Student: What does the starting design look like on its target, an HPt domain-containing protein from Bradyrhizobium?

Target: MPLIDQDQLELLRAALDPDELRAMLAELPMAAEEGLAAIRTALLAGDLAQVRKAAHVLKGSSSSLGAGRLAELARMIELDLTTPEEITAHLPLLSETIGVTTDELSRVADRV

Starting minibinder: MTEPEAIKKVAELEAEAADKIKKSPGAPELDKKAVAFDQRALAILAKNFRGTTDPGIKKKILEFQMQFARLIIELLS

Here is the predicted structure of the unmutated complex.
């Protein structure tokens, strides 16, 4: 899965003024960190329904802003992983993916 | 889908999203933040739709408006 969905990003670039796109892209890293924290909290509480809800939110935001790899990982947590142990095992990858996505969106925002 | 059909669909989805928001005052804080982001995106898209005459750009904006409105509906379902 590519880190950035370039087709989606190009659609956003065509639809929005540069400053507006830059502002929206800057919000995703904070929203993603909040989503990760929500998933962790829900796992500690044993609340799988809330884990899947938080993943659903993260998937939607990531997909809409062209963060393709982050969106796919959120989709797996929402829909494919069946146990808390599997989900917990994927949190380091989720955290890393947020980090690399943040770095790349910063570079995209600089070139907007 | 024709541009008039897409405009009508956007209006329907935005009305449904607004109704879900009105009926969800007790939504968790994470859901409220996600909805607020989608609402800002919709406001920006509406402004840009009014500011363009290019049919291709208008089509892309309408598609994004549907996406964000559907996200609100799904989130609050």
């Amino acid at each position: 899965m590519p880190l950035i969905d370039q087709d989606q990003l190009e659609l956003l670039r065509a639809a929005l003024d540069p400053d507006e796109l830059r502002a929206m892209l800057a919000e995703l890293p904070m929203a993603a960190e909040e989503g990760l924290a929500a998933i962790r909290t829900a796992l500690l509480a044993g609340d799988l329904a809330q884990v899947r809800k938080a993943a659903h939110v993260l998937k939607g935001s990531s997909s809409s802003l062209g963060a393709g790899r982050l969106a796919e990982l959120a989709r797996m947590i929402e829909l494919d992983l069946t146990t808390p142990e599997e989900i917990t095992a994927h949190l380091p990858l989720l955290s890393e993916t947020i980090g690399v996505t943040t770095d790349e969106l910063s570079r995209v925002a600089d070139r907007v | 889908m024709t541009e008039p059909e897409a405009i009508k669909k956007v209006a329907e989805l935005e009305a449904e999203a607004a109704d879900k928001i009105k009926k969800s005052p007790g939504a968790p804080e994470l859901d409220k933040k996600a909805v607020a982001f989608d609402q800002r995106a919709l406001a920006i898209l509406a402004k840009n739709f009014r500011g363009t005459t290019d049919p291709g750009i208008k089509k892309k904006i309408l598609e994004f408006q549907m996406q964000f409105a559907r996200l609100i509906i799904e989130l609050l379902s």

Tutor: Every structure and binding outcome here is computed, not measured. The 77-residue binder uses its second and third helices. On helix 2, K33, R40 and K47 form salt bridges with target E34, E27 and E20, while F37 rests against target E27 and L65. On helix 3, I61 and F64 cover the target's L11, L12 and A15, and L75 reaches target V57.

Student: D31, on helix 2, only grazes target K53. Does D31E disrupt the binder's association with the target?

Tutor: No, association is predicted to improve. E31 forms a salt bridge with target K53 and leans on V57, probably because the extra methylene adds reach. Contacts also shift elsewhere, with target M24 meeting binder F37 instead of I44. This candidate becomes the parent, the design that mutations are made on and compared with.

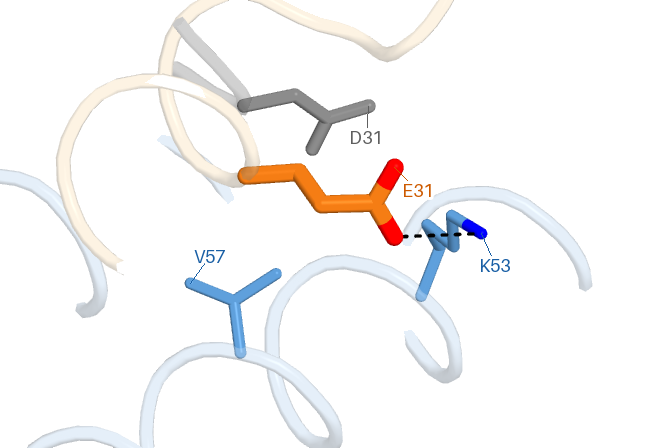
D31E beside target K53 and V57, with the old side chain gray, the new one orange and target residues blue. The close-ups each come from a single predicted structure, whose polar contacts are dashed; the description keeps to bonds found in a majority of the models.

Student: S77, at the binder's tail, has no lasting target contact. What would you expect from S77D?

Tutor: Expect roughly unchanged binding. The aspartate finds no steady partner either, so the parent stays.

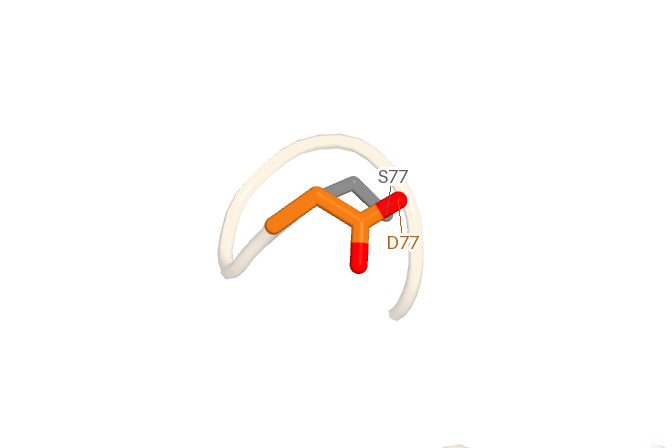
S77D, with no target residue near enough to draw.

Student: Binder R40 pairs with target E27. Where does R40K land relative to the parent?

Tutor: On par in the predictions, so R40 stays. Lysine keeps the salt bridge, suggesting that either positive side chain serves.

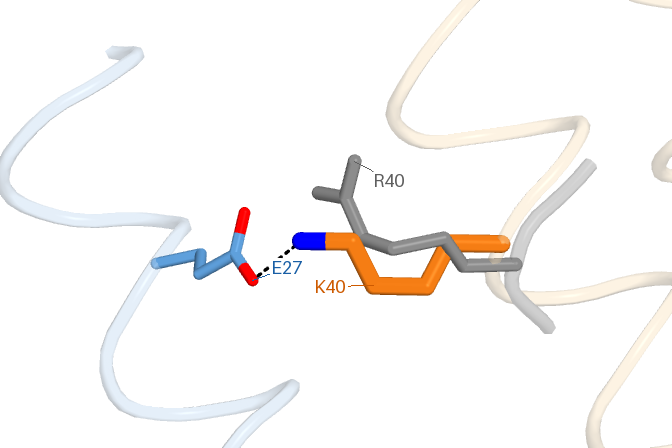
R40K beside target E27.

Student: I57, on helix 3, just brushes target A14. Is I57R a tighter or a looser binder than the parent?

Tutor: Much tighter, as modelled. R57 hydrogen-bonds to the backbone of target A14 and forms a salt bridge with D17 in the adjoining loop. A long, positive side chain seems to suit this spot, where a helix ends near an acid. I57R is carried forward.

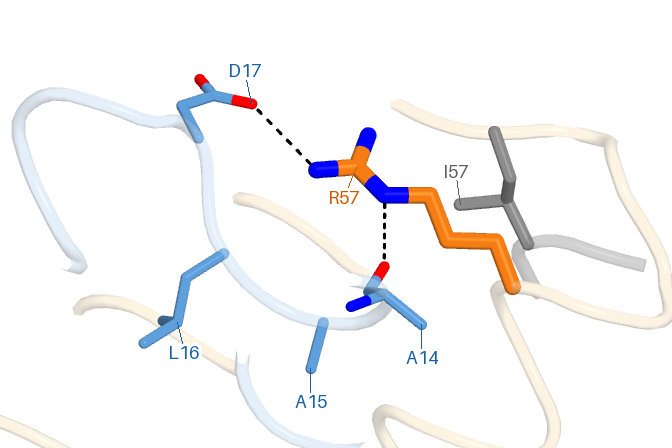
I57R with target A14, A15, L16 and D17.

Student: Does R57Q, replacing that partner of target A14 and D17, disrupt association?

Tutor: Yes, predicted association is severely disrupted. Glutamine keeps the backbone hydrogen bond but loses the salt bridge, which points to the charge pair as arginine's main contribution. The parent keeps R57.

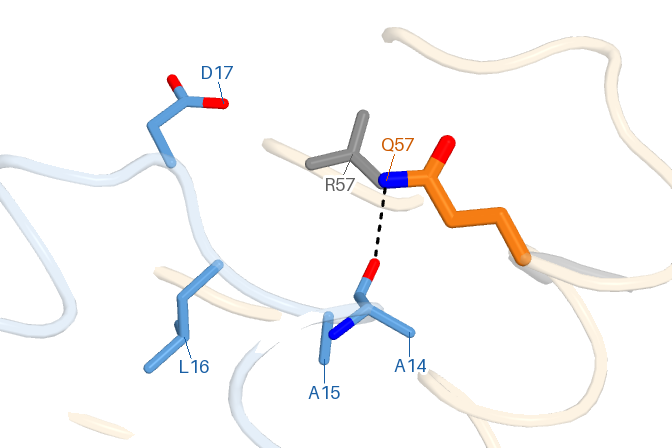
R57Q with target A14, A15, L16 and D17.

Student: E63, on helix 3, lightly touches target L11. What should I expect with E63W?

Tutor: Expect about the same binding. Tryptophan only skims target Q8, and binder Q67 loses its hydrogen bond to that residue. The large ring apparently finds nowhere to settle, and it is not adopted.

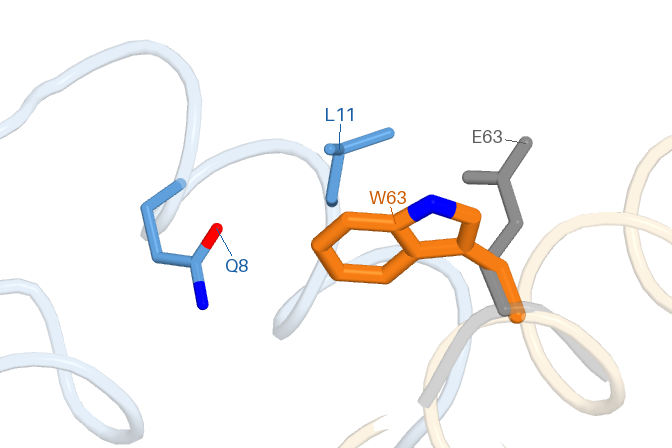
E63W near target Q8 and L11.

Student: L30, on helix 2, sits against target A54 and V57. Where does L30Q land?

Tutor: Below the parent in predicted binding, so L30 stays. Glutamine still touches both and adds a hydrogen bond to the backbone of target A54, while binder E31 loses contact with target V57. That bond may not repay the cost of holding a polar group against a nonpolar patch.

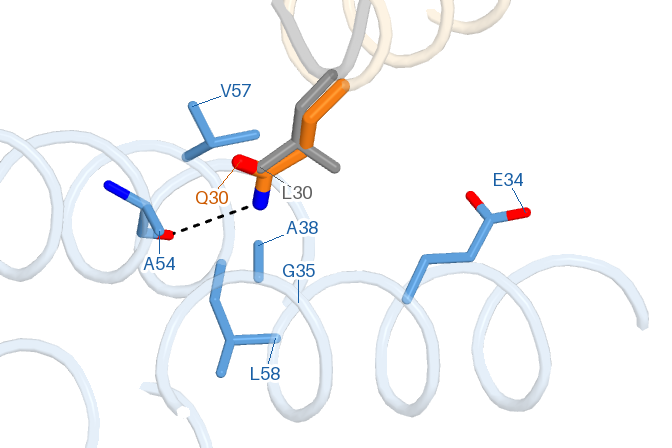
L30Q among target E34, A38, A54 and V57.

Student: Binder F37 lies against target M24, E27 and L65. Is F37H tighter or looser?

Tutor: Looser, by prediction. Histidine keeps only the contact with target E27. The smaller, more polar ring probably covers the hydrophobic M24 and L65 poorly, and F37 is retained.

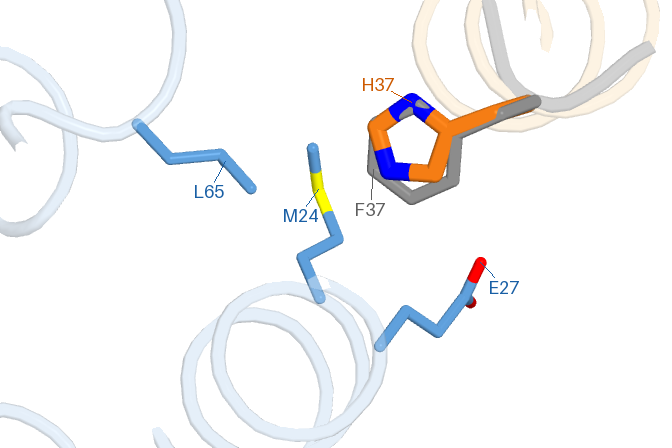
F37H with target M24, E27 and L65.

Student: Binder K33 makes a salt bridge with target E34. Does K33N disrupt association?

Tutor: No, modelled association is unaffected, although asparagine hardly reaches target E34. That bridge may be worth little, as is common when water competes for surface charges. The parent is unchanged.

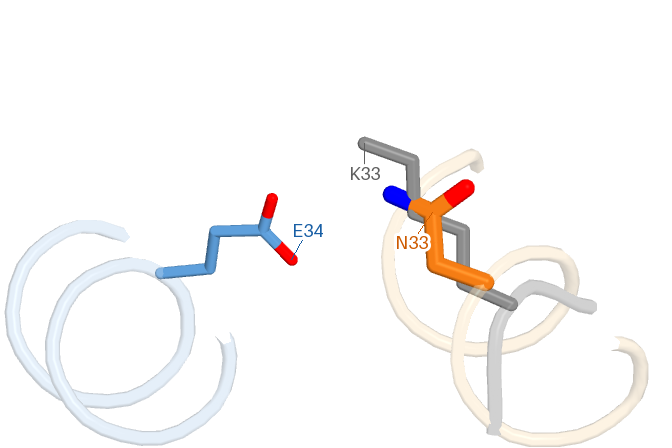
K33N beside target E34.

Student: E74, late in helix 3, makes only glancing contact with target H56. What would you expect from E74S?

Tutor: Expect stronger binding, probably. Serine hydrogen-bonds to target H56, perhaps because a shorter side chain puts its polar group at a better distance. This candidate is the new parent.

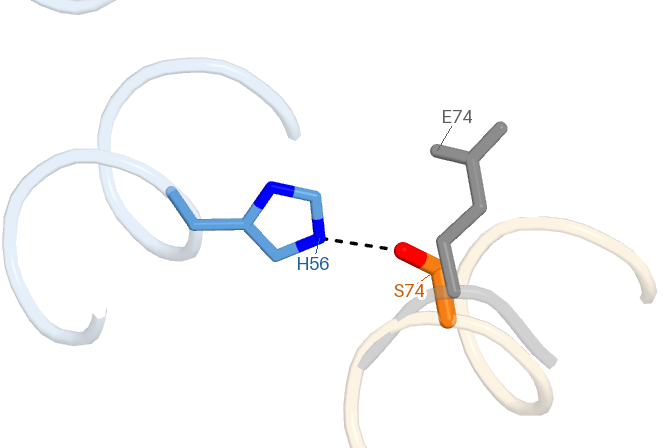
E74S beside target H56.

Student: On helix 3, K60 contacts target L11 and A14, and F64 contacts target Q8, L11 and L12. Where does K60A/F64L land?

Tutor: Above the parent, the predictions say, and both mutations are carried forward. A60 nestles against target A14 and A15, L64 keeps target L11 and L12 but leaves Q8, and binder E63 now rests on target L11. Smaller nonpolar side chains may fit this target helix more closely, but neither mutation can be credited alone.

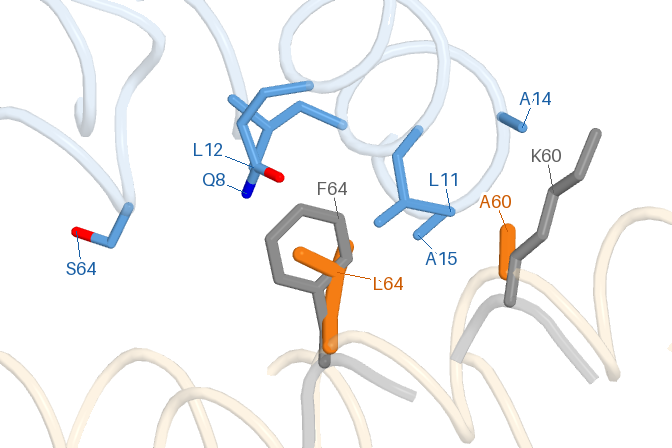
K60A/F64L with target Q8, L11, L12, A14, A15 and S64.

Student: Binder S74 has its hydrogen bond to target H56. Is S74D tighter or looser?

Tutor: Neither; predicted affinity matches the parent, which keeps S74. Aspartate makes that hydrogen bond too, so glutamate's drawback was probably length rather than charge.

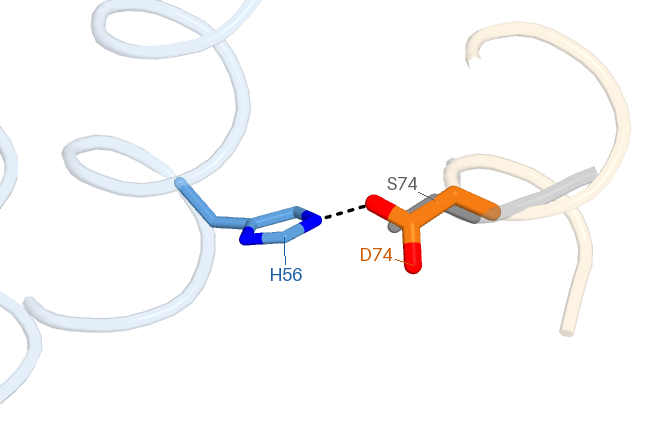
S74D beside target H56.

Student: Binder L30 still covers target A54 and V57. Does L30E disrupt association?

Tutor: No, computed association is about the same, and L30 remains. Glutamate scarcely touches target V57, and binder E31 loses its contact there. It may escape a burial cost by staying off the patch, but the contacts do not really explain why it is tolerated when glutamine, on an earlier parent, is not.

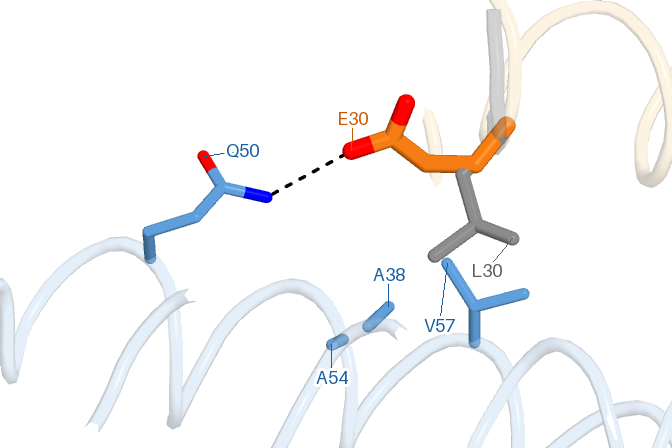
L30E among target A38, Q50, A54 and V57.

Student: I44, on helix 2, leans on target E20. What would you expect if I44Y were applied?

Tutor: Expect little change in binding. Tyrosine spreads over target L16, E20 and M24. Binder A41 and L45 also gain contacts, and K47 gains a salt bridge with target D17. Why all this brings no benefit is unclear, and I44 stays.

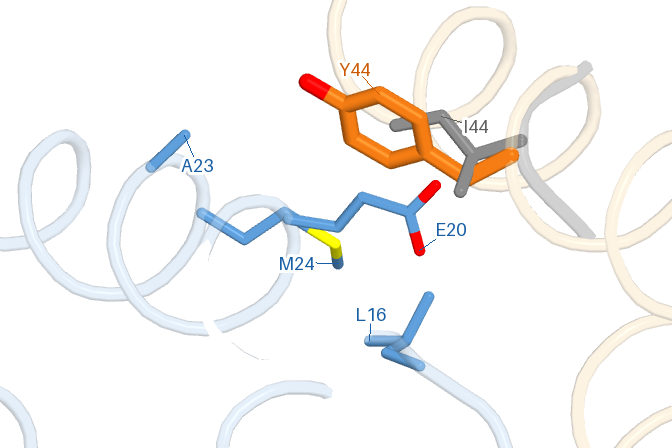
I44Y with target L16, E20, A23 and M24.

Student: F68, on helix 3, meets target M24 and S64. Where does F68M land?

Tutor: Level with the parent, as computed. Methionine keeps target S64 and gives up M24, so the ring appears dispensable. With nothing gained, F68 remains.

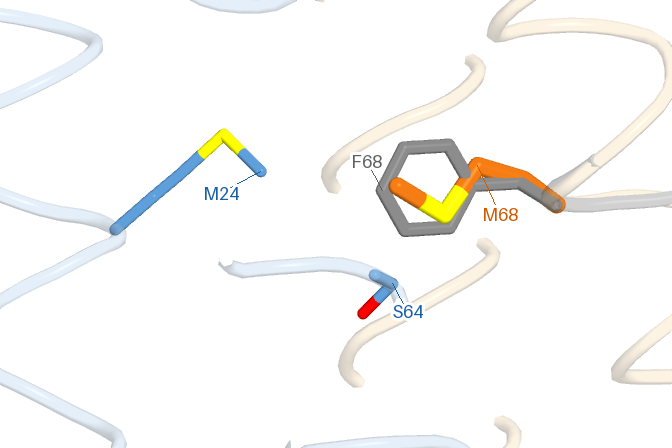
F68M with target M24 and S64.

Student: Binder L75, at the end of helix 3, rests on target V57. Is L75A tighter or looser?

Tutor: Neither; modelled affinity is about the same, and the parent stands. Alanine leaves target V57 and only brushes H56, suggesting that leucine's contact at this edge adds little.

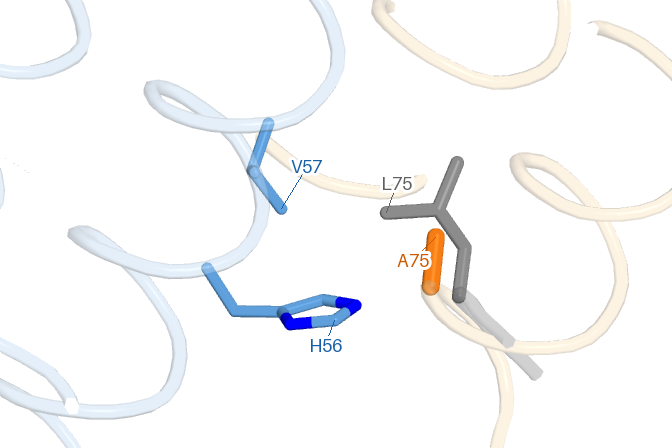
L75A near target H56 and V57.

Student: Which candidate is best overall?

Tutor: The one carrying D31E/I57R/K60A/F64L/E74S. It is predicted to bind far better than the start, with a confidently modelled interface.

Its sequence: MTEPEAIKKVAELEAEAADKIKKSPGAPELEKKAVAFDQRALAILAKNFRGTTDPGRKKAILELQMQFARLIISLLS

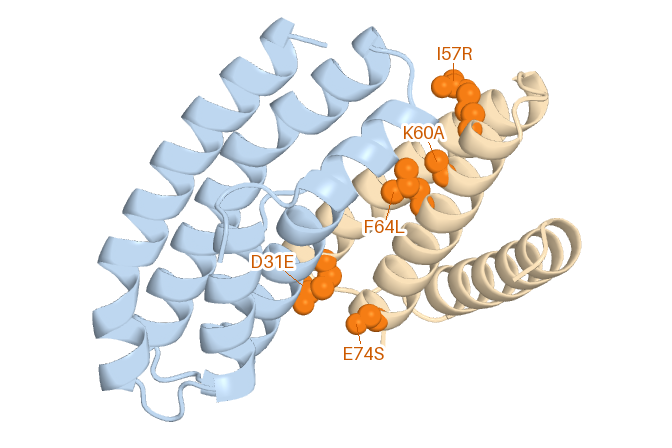
The final complex, with the target pale blue, the binder pale orange and side chains that differ from the start as orange spheres.

Student: So what does this target want from a binder?

Tutor: Above all, the predictions favor arginine at binder position 57, reaching target D17 and the backbone of A14. They favor phenylalanine at 37 against target M24 and L65, and a short hydrogen-bonding residue at 74, serine or aspartate, for target H56. Glutamate is preferred to aspartate at 31, beside target V57, though its salt bridge to K53 is not evident in the final model. Alanine at 60 with leucine at 64 suits the target's nonpolar surface from L11 to A15.

They argue against isoleucine or glutamine at binder position 57, histidine at 37, glutamine at 30 and glutamate at 74. Positions 33, 40, 44, 63, 68, 75 and 77 each tolerate the one substitution tried, and extra bulk or extra contacts alone do not ensure stronger predicted binding.